# Substitutions in an antibody Fv designed against a lactococcin 972 family bacteriocin

The target is a *Streptomyces* bacteriocin of the lactococcin 972 family: MAKVAVTASVLLAGMAVATPAQAASGVTRGHIGCFNYSYGDGISTTTVYFHNICKHTATINIWWKDGRIDYMRAATVKANGKGHLKHTGSIKSIYG

The starting Fv has these heavy and light variable domains: VH: EVQLLESGGDLIQPGGSLRLSCAASGVTFDKYFMSWVRQAPGKGLEWVSIISDDGSTLYADSVKGRFTISRDNSKNTLYLQMHSLRAEDTAVYYCARQTLRSNAYVWGKGTTVTVSS VL: DIVMTQSPSFLSASVGDRVTITCRASQGIEITVAWYQQKPGKAPKLLIQAAHTLQSGVPSRFSGSGSGTEFTLTISSLQPEDFATYYCQQQSDTVLTFGQGTKVEIK

The predicted pose of the binder on its target:
């Protein structure tokens, strides 16, 4: 299972480490496992939009941090399906 | 072929502490979410806590501040440290493994905690 | 928290009957629902995930349906080994809640 953790980046010397690409106007776009995803620079809430690009059902699992409290939501998405998940806080981790 | 075996359940007085363990065989923990689920006598299933592969945790409100979930991936073992136990914590406690892809639970056999004066 | 409400809580049925159990989520969860069977003294057993995906080794008389807020587990012809308690579970939110259960007993 693939994971993207959204933390202050620490690049490992001599290894390629996948990190989310920051788009213009504060939109983050990325890919993890079966999912292409995007989200904005939400301070109070963050919505993650996603697309399952695999030919099978897959689950995206997203963790938010809102102050000292973690939250988690997940969606089971059909092949080629799209969706979104929203919570207060900022993105901590995305699993796909 | 994957087996989860809980242990550490006991009879204990209110206010006491207890540590449950869940040992896995047939697979390593490090790519899975792990959960505790409990079932009071004659009652339904109640989710208690989850821990992610990197150690992030969530708790049911009924146990928050009293219970601590942890994992030791080198020993392939999940723990539930329980403090300030109450009569309503009496239950069979199941360990459950959850794949990130399917969210499907693989259940252990359960261990019984009884909190009684 | 997402509340999962099962109905009926109790069901008396005969071998060969068609049995339908419903579960309603307090908010939309798409297909992020599992169904479990539990017999007395045993751990729960996964029957269906993703609302309708039958698990390996589960008899084809079991089926699941629904999306959004309404979900159904159906047993097309009840067998003696199907007398058990059935639970739905959502895994879409921070608190991973179960329905209250539906006990299926011999009539």
């Amino acid at each position: 299972m693939a994971k993207v953790a959204v933390t202050a980046s620490v690049l490992l010397a001599g290894m390629a480490v996948a990190t989310p690409a920051q788009a213009a106007s504060g939109v983050t776009r990325g890919h993890i496992g079966c999912f292409n995803y995007s989200y904005g620079d939400g301070i109070s809430t963050t919505t993650v939009y996603f697309h399952n690009i695999c030919k099978h059902t897959a689950t995206i699992n997203i963790w938010w941090k809102d102050g000292r409290i973690d939250y988690m939501r997940a969606a089971t998405v059909k092949a080629n399906g799209k969706g979104h998940l929203k919570h207060t806080g900022s993105i901590k981790s995305i699993y796909g | 072929e994957v087996q989860l075996l809980e242990s550490g359940g006991d009879l204990i007085q209110p206010g006491g502490s207890l540590r449950l363990s869940c040992a896995a065989s047939g697979v390593t923990f490090d790519k899975y979410f792990m959960s505790w689920v409990r079932q009071a006598p004659g009652k339904g299933l109640e989710w208690v806590s989850i821990i992610s592969d990197d150690g992030s945790t969530l708790y049911a409100d009924s146990v928050k501040g009293r219970f601590t979930i942890s994992r030791d991936n080198s020993k392939n073992t999940l723990y539930l440290q329980m403090h300030s136990l109450r009569a309503e914590d009496t239950a069979v406690y199941y360990c459950a493994r959850q794949t990130l892809r399917s969210n499907a639970y693989v259940w252990g056999k359960g261990t019984t905690v009884t909190v009684s004066s | 928290d997402i509340v999962m409400t099962q109905s009926p809580s109790f069901l008396s049925a005969s071998v060969g009957d068609r049995v339908t159990i419903t579960c309603r989520a307090s908010q939309g969860i798409e297909i992020t629902v599992a169904w479990y069977q539990q017999k007395p003294g045993k751990a729960p057993k996964l029957l269906i995930q993703a609302a309708h995906t039958l698990q390996s080794g589960v008899p084809s008389r079991f089926s699941g349906s629904g999306s959004g807020t309404e979900f159904t587990l159906t047993i097309s012809s009840l067998q003696p080994e199907d007398f058990a308690t059935y639970y739905c579970q959502q895994q879409s939110d921070t608190v991973l809640t179960f329905g209250q259960g539906t006990k299926v007993e011999i009539k």

The site lies mainly on β-strands. The starting heavy chain covers target Asn61, Trp63 and Tyr95, while the light chain follows the strand from Met72 to Thr76. Numbering is sequential along each chain. Binder residues are marked heavy or light, and unmarked residues belong to the target. Every structure and effect reported here is computed rather than measured.

## Trial 1: heavy D53P+D54E

Heavy D53P+D54E is predicted to make the Fv a tighter binder than the starting design. Both aspartates originally form salt bridges with Lys3, and both bridges disappear. Heavy Pro53 still rests against Tyr95, but hydrogen bonding to that tyrosine passes to heavy Glu54 and heavy Ser52. Engaging Tyr95 may be worth more than the charge pairs. The variant becomes the baseline, the best design so far, on which further substitutions are made.

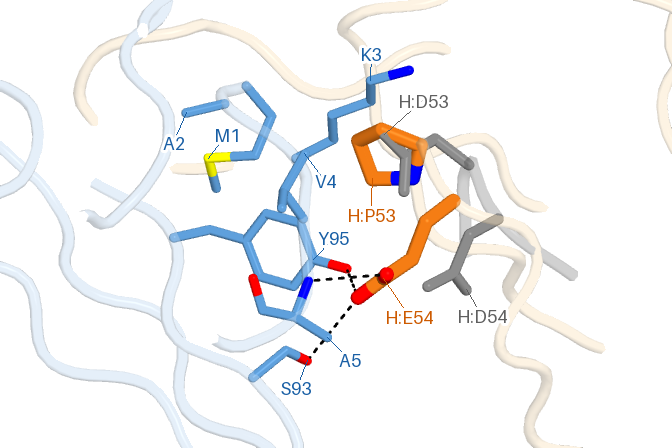
Heavy D53P+D54E near Lys3, Ser93 and Tyr95, with old side chains gray, new ones orange and target residues blue. Each close-up shows one of several predicted models, with close polar atoms joined by dashes; the text counts only contacts that most of the models share.

## Trial 2: heavy F33W+R101H

The Fv is changed by heavy F33W+R101H, and what follows is a large predicted impairment of binding. In the baseline, heavy Phe33 lies against Asn61, Trp63 and Tyr95, while heavy Arg101 touches His56 and bonds through its backbone to Thr59. The variant cannot be placed reliably, so its contacts are unknown. An indole may be too large for the phenyl ring's space. The baseline stands.

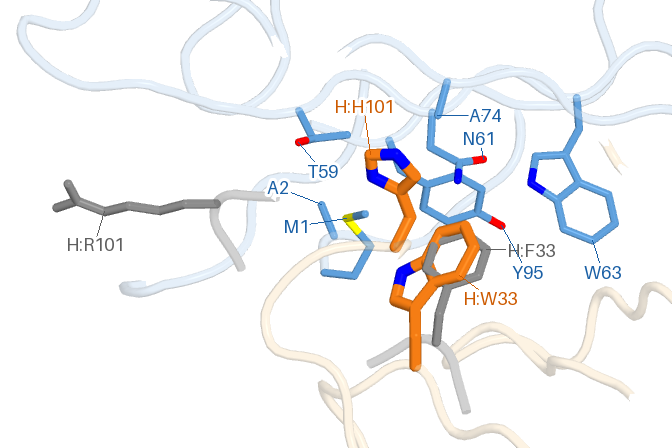
Heavy F33W+R101H, overlaid on the baseline pose, near Thr59, Asn61, Trp63 and Tyr95.

## Trial 3: heavy S52F+S56D+R101N+N103L

In this Fv, heavy S52F+S56D+R101N+N103L sharply reduces predicted binding. The substitutions remove the serine hydroxyls that bond to Tyr95 and Lys92, and alter both residues that meet Thr59 at these positions. No dependable binding mode emerges, so the loss cannot be traced to any one change. None is kept.

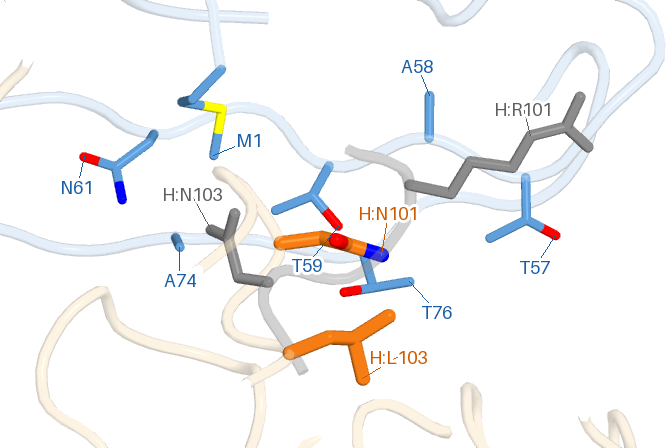
Heavy R101N+N103L, overlaid on the baseline pose, near Thr57, Thr59 and Asn61.

## Trial 4: heavy S52N+R101H and light I31L+T94V

Swapped into the baseline, heavy S52N+R101H with light I31L+T94V boosts modelled binding. Heavy Asn52 preserves the serine's contacts with Trp63 and Tyr95, whereas heavy His101 only grazes the region around Thr59. Light Leu31 reaches Lys78 as well as Thr76. Light Val94 gives up a hydroxyl bond to Met72 but retains the backbone pairing. The leucine's wider reach may help, though its effect is not isolated. All four substitutions are carried forward.

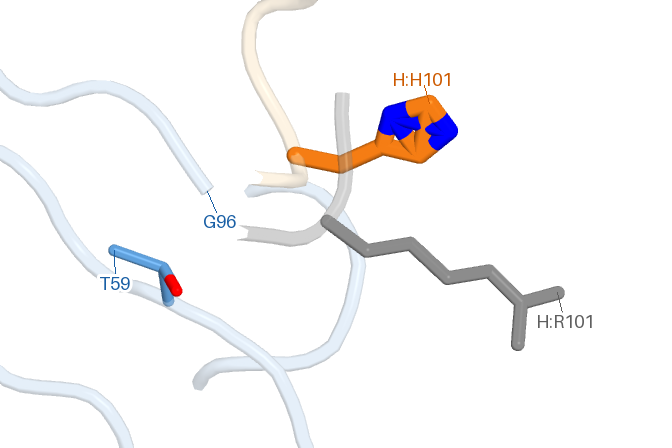
Heavy R101H near Thr59 and Gly96, with the previous Fv overlaid on the new pose.

## Trial 5: heavy L100N and light E30T

Heavy L100N with light E30T is expected to leave binding neither tighter nor looser. Heavy Asn100 loses the leucine's contact with Tyr95. Light Thr30 touches Ala75 and hydrogen-bonds to the Thr76 backbone, where the glutamate made only glancing contact. A gain on one chain may offset a loss on the other. The baseline is unchanged.

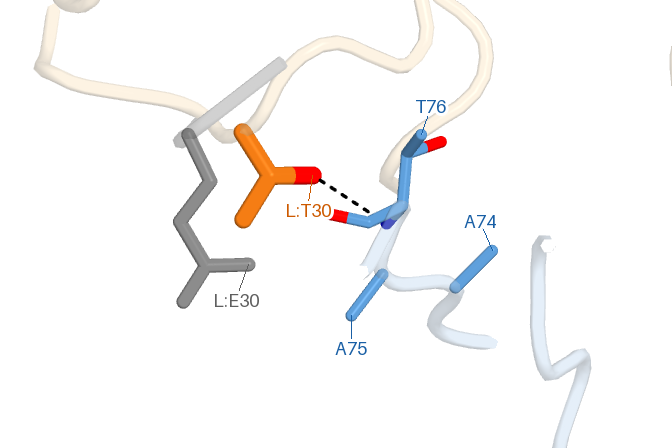
Light E30T beside Ala74, Ala75 and Thr76.

## Trial 6: heavy L100F and light A50M

With heavy L100F and light A50M, the predicted result is a severe impairment of binding. Heavy Phe100 fails to keep the leucine's contact with Tyr95. Light Met50 presses against Thr57 and Thr76, which the alanine scarcely reached. Added contact need not be favorable, and the longer side chain may crowd these threonines. Neither substitution is retained.

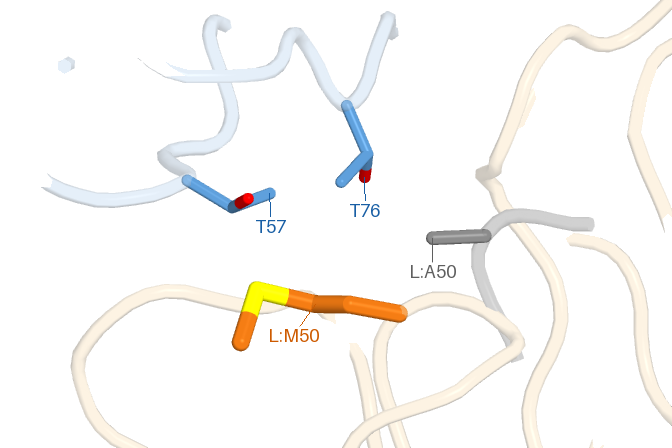
Light A50M beside Thr57 and Thr76.

## Trial 7: heavy L58R+L100I and light L31V+V94T

In this Fv, heavy L58R+L100I with light L31V+V94T reduces computed binding. Heavy Arg58 gains a hydrogen bond to the Asp70 backbone but leaves Met72, heavy Ile100 leaves Tyr95, and light Val31 falls short of Lys78. Light Thr94 restores the hydroxyl bond to the Met72 backbone. The added polar bonds apparently do not repay the lost packing, and the baseline stays.

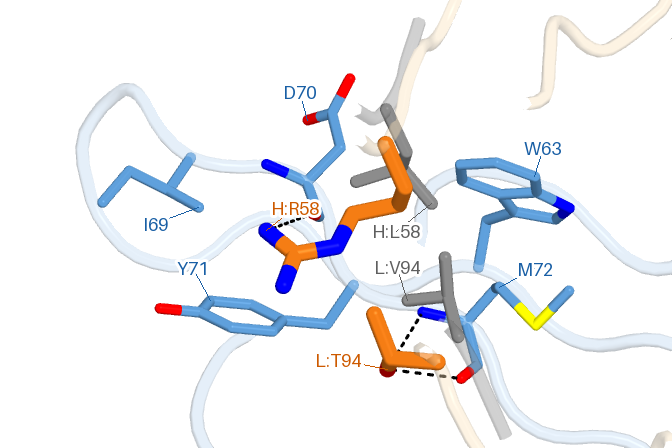
Heavy L58R and light V94T near Trp63, Asp70, Tyr71 and Met72.

## Trial 8: light E30T+S92A

Introduced into the baseline, light E30T+S92A strengthens predicted binding. Light Thr30 again bonds to the Thr76 backbone, this time with heavy Leu100 in place. Light Ala92 sheds the serine's hydroxyl bond to Ala74 while keeping the backbone pairing, which suggests that the main chain supplies the important contact here. Both substitutions join the baseline.

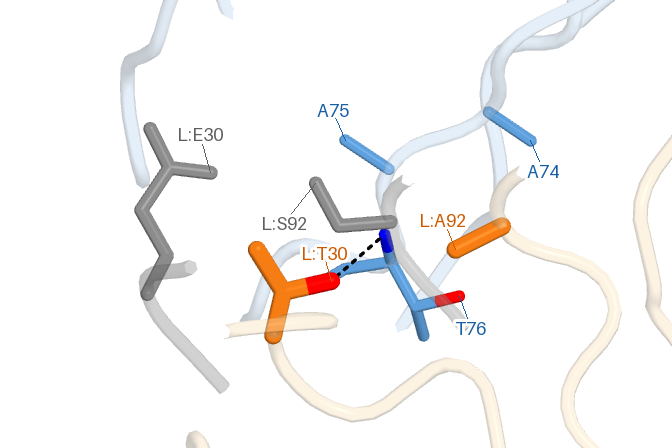
Light E30T+S92A along Ala74, Ala75 and Thr76.

## Trial 9: heavy F33Y+L58A

Heavy F33Y+L58A is predicted to make a looser binder than the baseline. Heavy Tyr33 keeps the ring contacts and adds hydrogen bonds to Asn61 and Trp63. Heavy Ala58 loses the leucine's hold on Trp63 and Asp70, and the backbone pairing of heavy His101 with Thr59 also goes. Lost packing or the cost of burying a hydroxyl could be responsible. The pair is discarded.

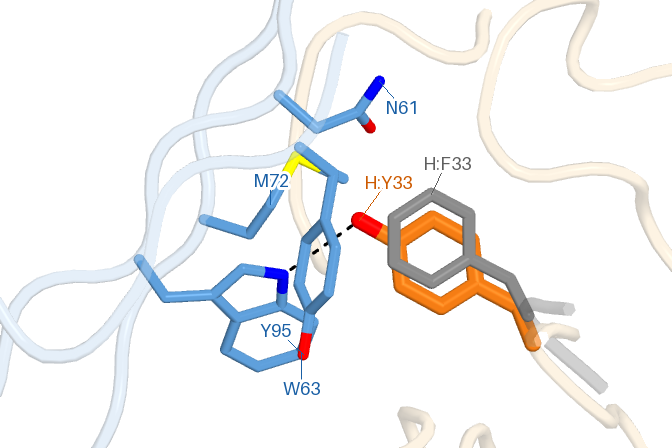
Heavy F33Y among Asn61, Trp63, Met72 and Tyr95.

## Trial 10: heavy F29L+F33Y

Heavy F29L+F33Y is applied, and a large drop in modelled binding follows. Heavy Tyr33 again bonds to Trp63, and heavy His101 again loses its pairing with Thr59. Neither residue at heavy position 29 steadily contacts the target, so any effect there is probably on loop support. Two losses cast suspicion on the tyrosine, although it is not tested alone. The baseline stands.

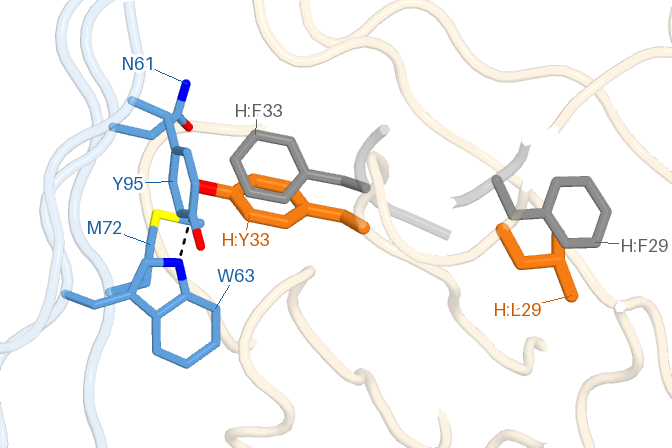
Heavy F29L+F33Y, shown with Asn61, Trp63, Met72 and Tyr95.

## Trial 11: heavy P53E and light L31G

In this Fv, heavy P53E with light L31G greatly reduces predicted binding. Heavy Glu53 keeps the Tyr95 contact and reaches Lys3, but light Gly31 has no side chain to lay across Thr76 and Lys78. The backbone pairing with Thr59 is also lost. Besides removing packing, the substitutions may make both loops more flexible. Neither is kept.

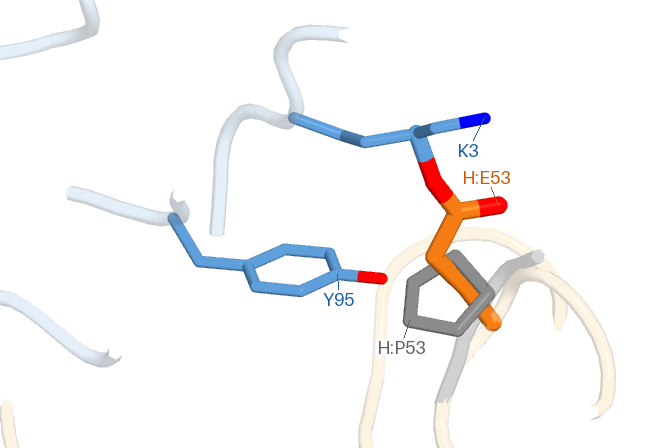
Heavy P53E near Lys3 and Tyr95.

## Trial 12: light T30Y+D93W

Swapped into the baseline, light T30Y+D93W boosts computed binding. Light Tyr30 trades the threonine's bond to Thr76 for ring contacts with Ala75, Val77 and Gly83 and a hydrogen bond to the His84 backbone. Light Trp93 lies against Arg73, which the aspartate only brushed despite its opposite charge. Flat aromatic rings plausibly suit both the small residues of this sheet face and the planar end of an arginine. Both are carried forward.

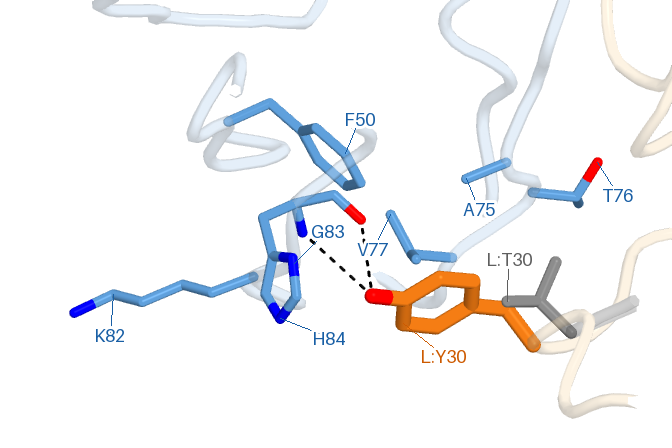
Light T30Y near Ala75, Val77, Gly83 and His84.

## Trial 13: heavy P53D+S56D and light Y30D+W93S

Heavy P53D+S56D with light Y30D+W93S is expected to make a much looser binder. Light Asp30 and light Ser93 lose nearly all the contact made by the aromatic rings, and the Fv shifts on the target. Heavy Asp53 gains a hydrogen bond to Tyr95 as heavy Glu54 loses its own. Heavy Asp56 forms a salt bridge with Lys92 but sits close to the like charge of Asp70. Lost packing and repulsion may both contribute. The baseline is retained.

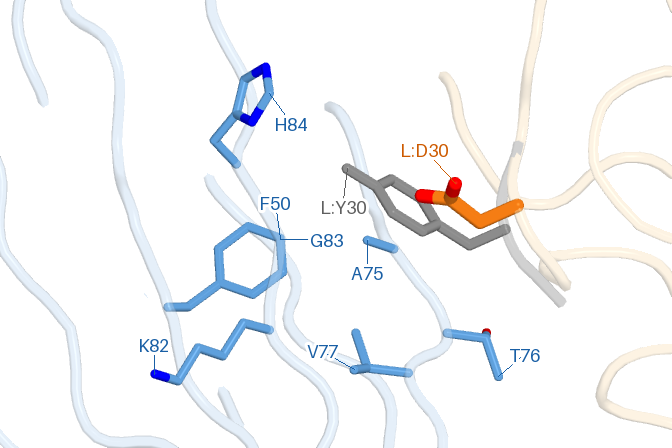
Light Y30D near Ala75, Thr76, Val77 and His84.

## Trial 14: light T32S+A50T

The Fv is changed by light T32S+A50T, and predicted binding is heavily impaired. Light Ser32 still hydrogen-bonds to Thr76 but, lacking a methyl group, no longer packs against it. Light Thr50 meets Thr57 and Thr76 more fully than alanine does, as methionine does in trial 6. The two results suggest limited room there, though neither isolates the position. The baseline stays.

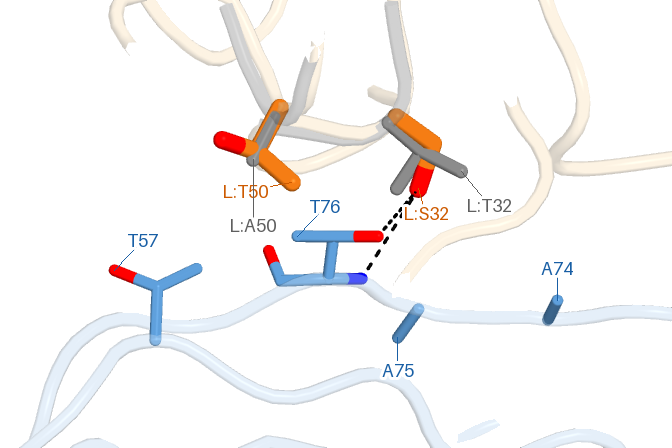
Light T32S+A50T near Thr57, Ala75 and Thr76.

## Trial 15: heavy P53H and light A92V

In this Fv, heavy P53H with light A92V reduces modelled binding. Heavy His53 still touches Tyr95, and light Val92 adds contact with Arg73 while staying paired with Ala74. These local contacts do not explain the decline. Losses elsewhere may, since heavy Asn52 no longer rests on Tyr95, heavy Glu54 releases Ser93 and heavy Leu58 leaves Met72. The pair is dropped.

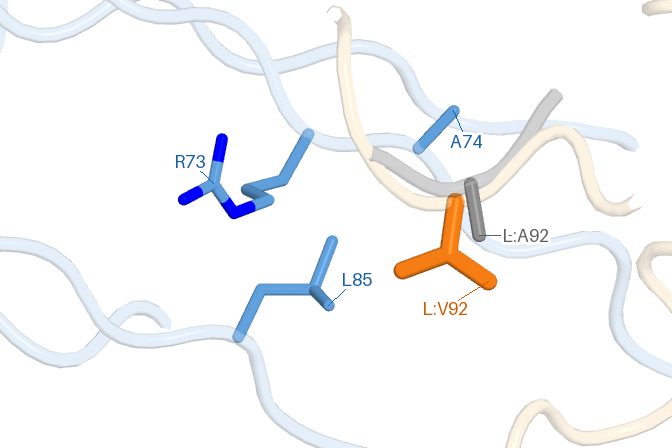
Light A92V near Arg73, Ala74 and Leu85.

## Trial 16: light L31S+A92Y

Placed in the baseline, light L31S+A92Y strongly impairs predicted binding. Both original residues pair with the target backbone, and light Leu31 also covers Thr76, Val77 and Lys78. The variant's position on the target is too uncertain to assign contacts. Serine may cover too little, and tyrosine may be too bulky beside Ala74. Neither is adopted.

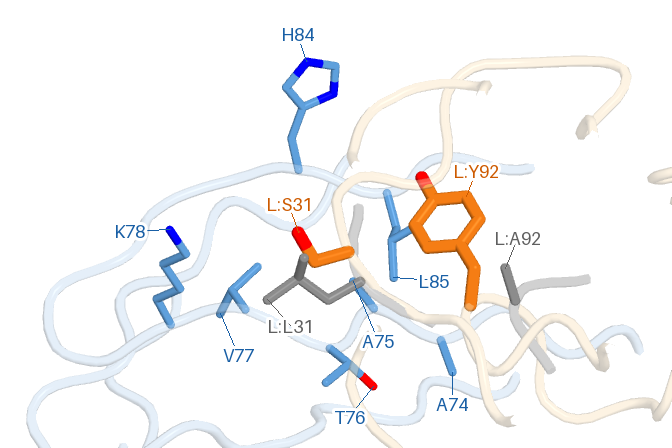
Light L31S+A92Y, overlaid on the baseline pose, along Ala74 to Lys78.

## Trial 17: heavy I50V+L58I

Heavy I50V+L58I is predicted to bind about as tightly as the baseline. Heavy Val50 meets Trp63 more fully than the isoleucine did, and heavy Ile58 reproduces the leucine's contacts with Trp63, Asp70, Tyr71 and Met72. This patch appears to tolerate exchanges among branched hydrophobic residues. The baseline is unchanged.

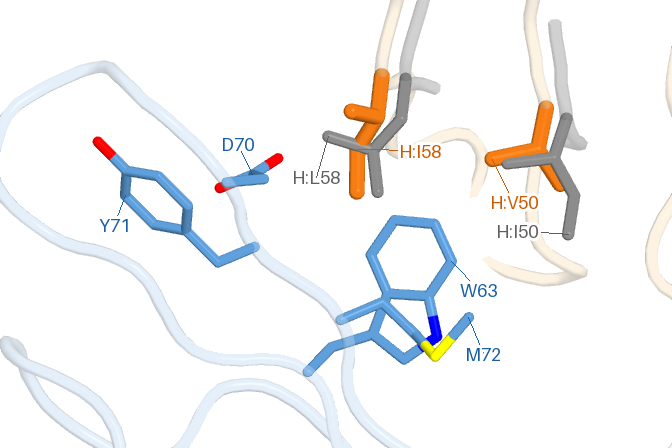
Heavy I50V+L58I near Trp63, Asp70, Tyr71 and Met72.

## Trial 18: heavy P53L and light H52D

Heavy P53L and light H52D are introduced, with no net effect on computed binding. Heavy Leu53 lies against Tyr95 as the proline does, and light position 52 makes no lasting target contact in either form. Proline itself therefore seems dispensable when another nonpolar residue takes its place. The baseline stands.

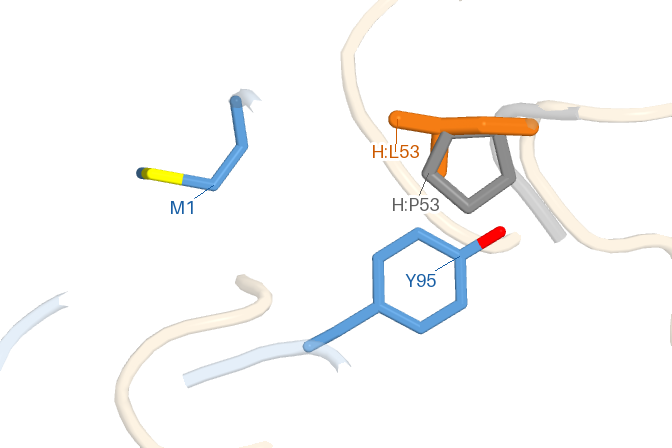
Heavy P53L near Met1 and Tyr95.

## The final design

The best design overall comes from trial 12 and is predicted to bind far better than the start. It carries heavy S52N+D53P+D54E+R101H and light E30Y+I31L+S92A+D93W+T94V.

Final sequence: VH: EVQLLESGGDLIQPGGSLRLSCAASGVTFDKYFMSWVRQAPGKGLEWVSIINPEGSTLYADSVKGRFTISRDNSKNTLYLQMHSLRAEDTAVYYCARQTLHSNAYVWGKGTTVTVSS VL: DIVMTQSPSFLSASVGDRVTITCRASQGIYLTVAWYQQKPGKAPKLLIQAAHTLQSGVPSRFSGSGSGTEFTLTISSLQPEDFATYYCQQQAWVVLTFGQGTKVEIK

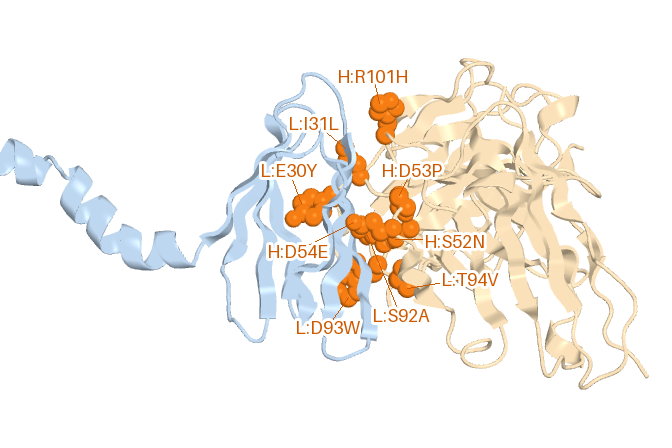
The whole final complex, with the target pale blue, the Fv pale orange and side chains that differ from the start as orange spheres.

## What the predictions favor

Because every trial combines substitutions, preferences at single positions remain inferences. On the light chain, the predictions favor backbone pairing along the target strand, with light Val94 on Met72, light Ala92 on Ala74 and light Leu31 on Thr76. Hydroxyls at light positions 92 and 94 appear unnecessary. Around this pairing, the favored side chains give broad coverage: light Tyr30 over Ala75, Val77 and Gly83, light Leu31 extending to Lys78, light Thr32 against Thr76 and light Trp93 against Arg73.

On the heavy chain, they favor nonpolar packing around Trp63 and Tyr95, with phenylalanine at heavy position 33, proline or leucine at heavy 53, and leucine or isoleucine at heavy 58. Hydrogen bonds border this patch, running from heavy Glu54 to Ser93 and Tyr95, from heavy Ser56 to Lys92, and from the heavy His101 backbone to Thr59.

The predictions disfavor variants that enlarge heavy Phe33, light Ala50 or light Ala92, shorten light Leu31, remove the aromatic rings at light 30 and 93, or place an acid near Asp70. Extra hydrogen bonds and salt bridges repeatedly fail to improve predicted binding in variants that also give up close packing or backbone pairing at the center of the site.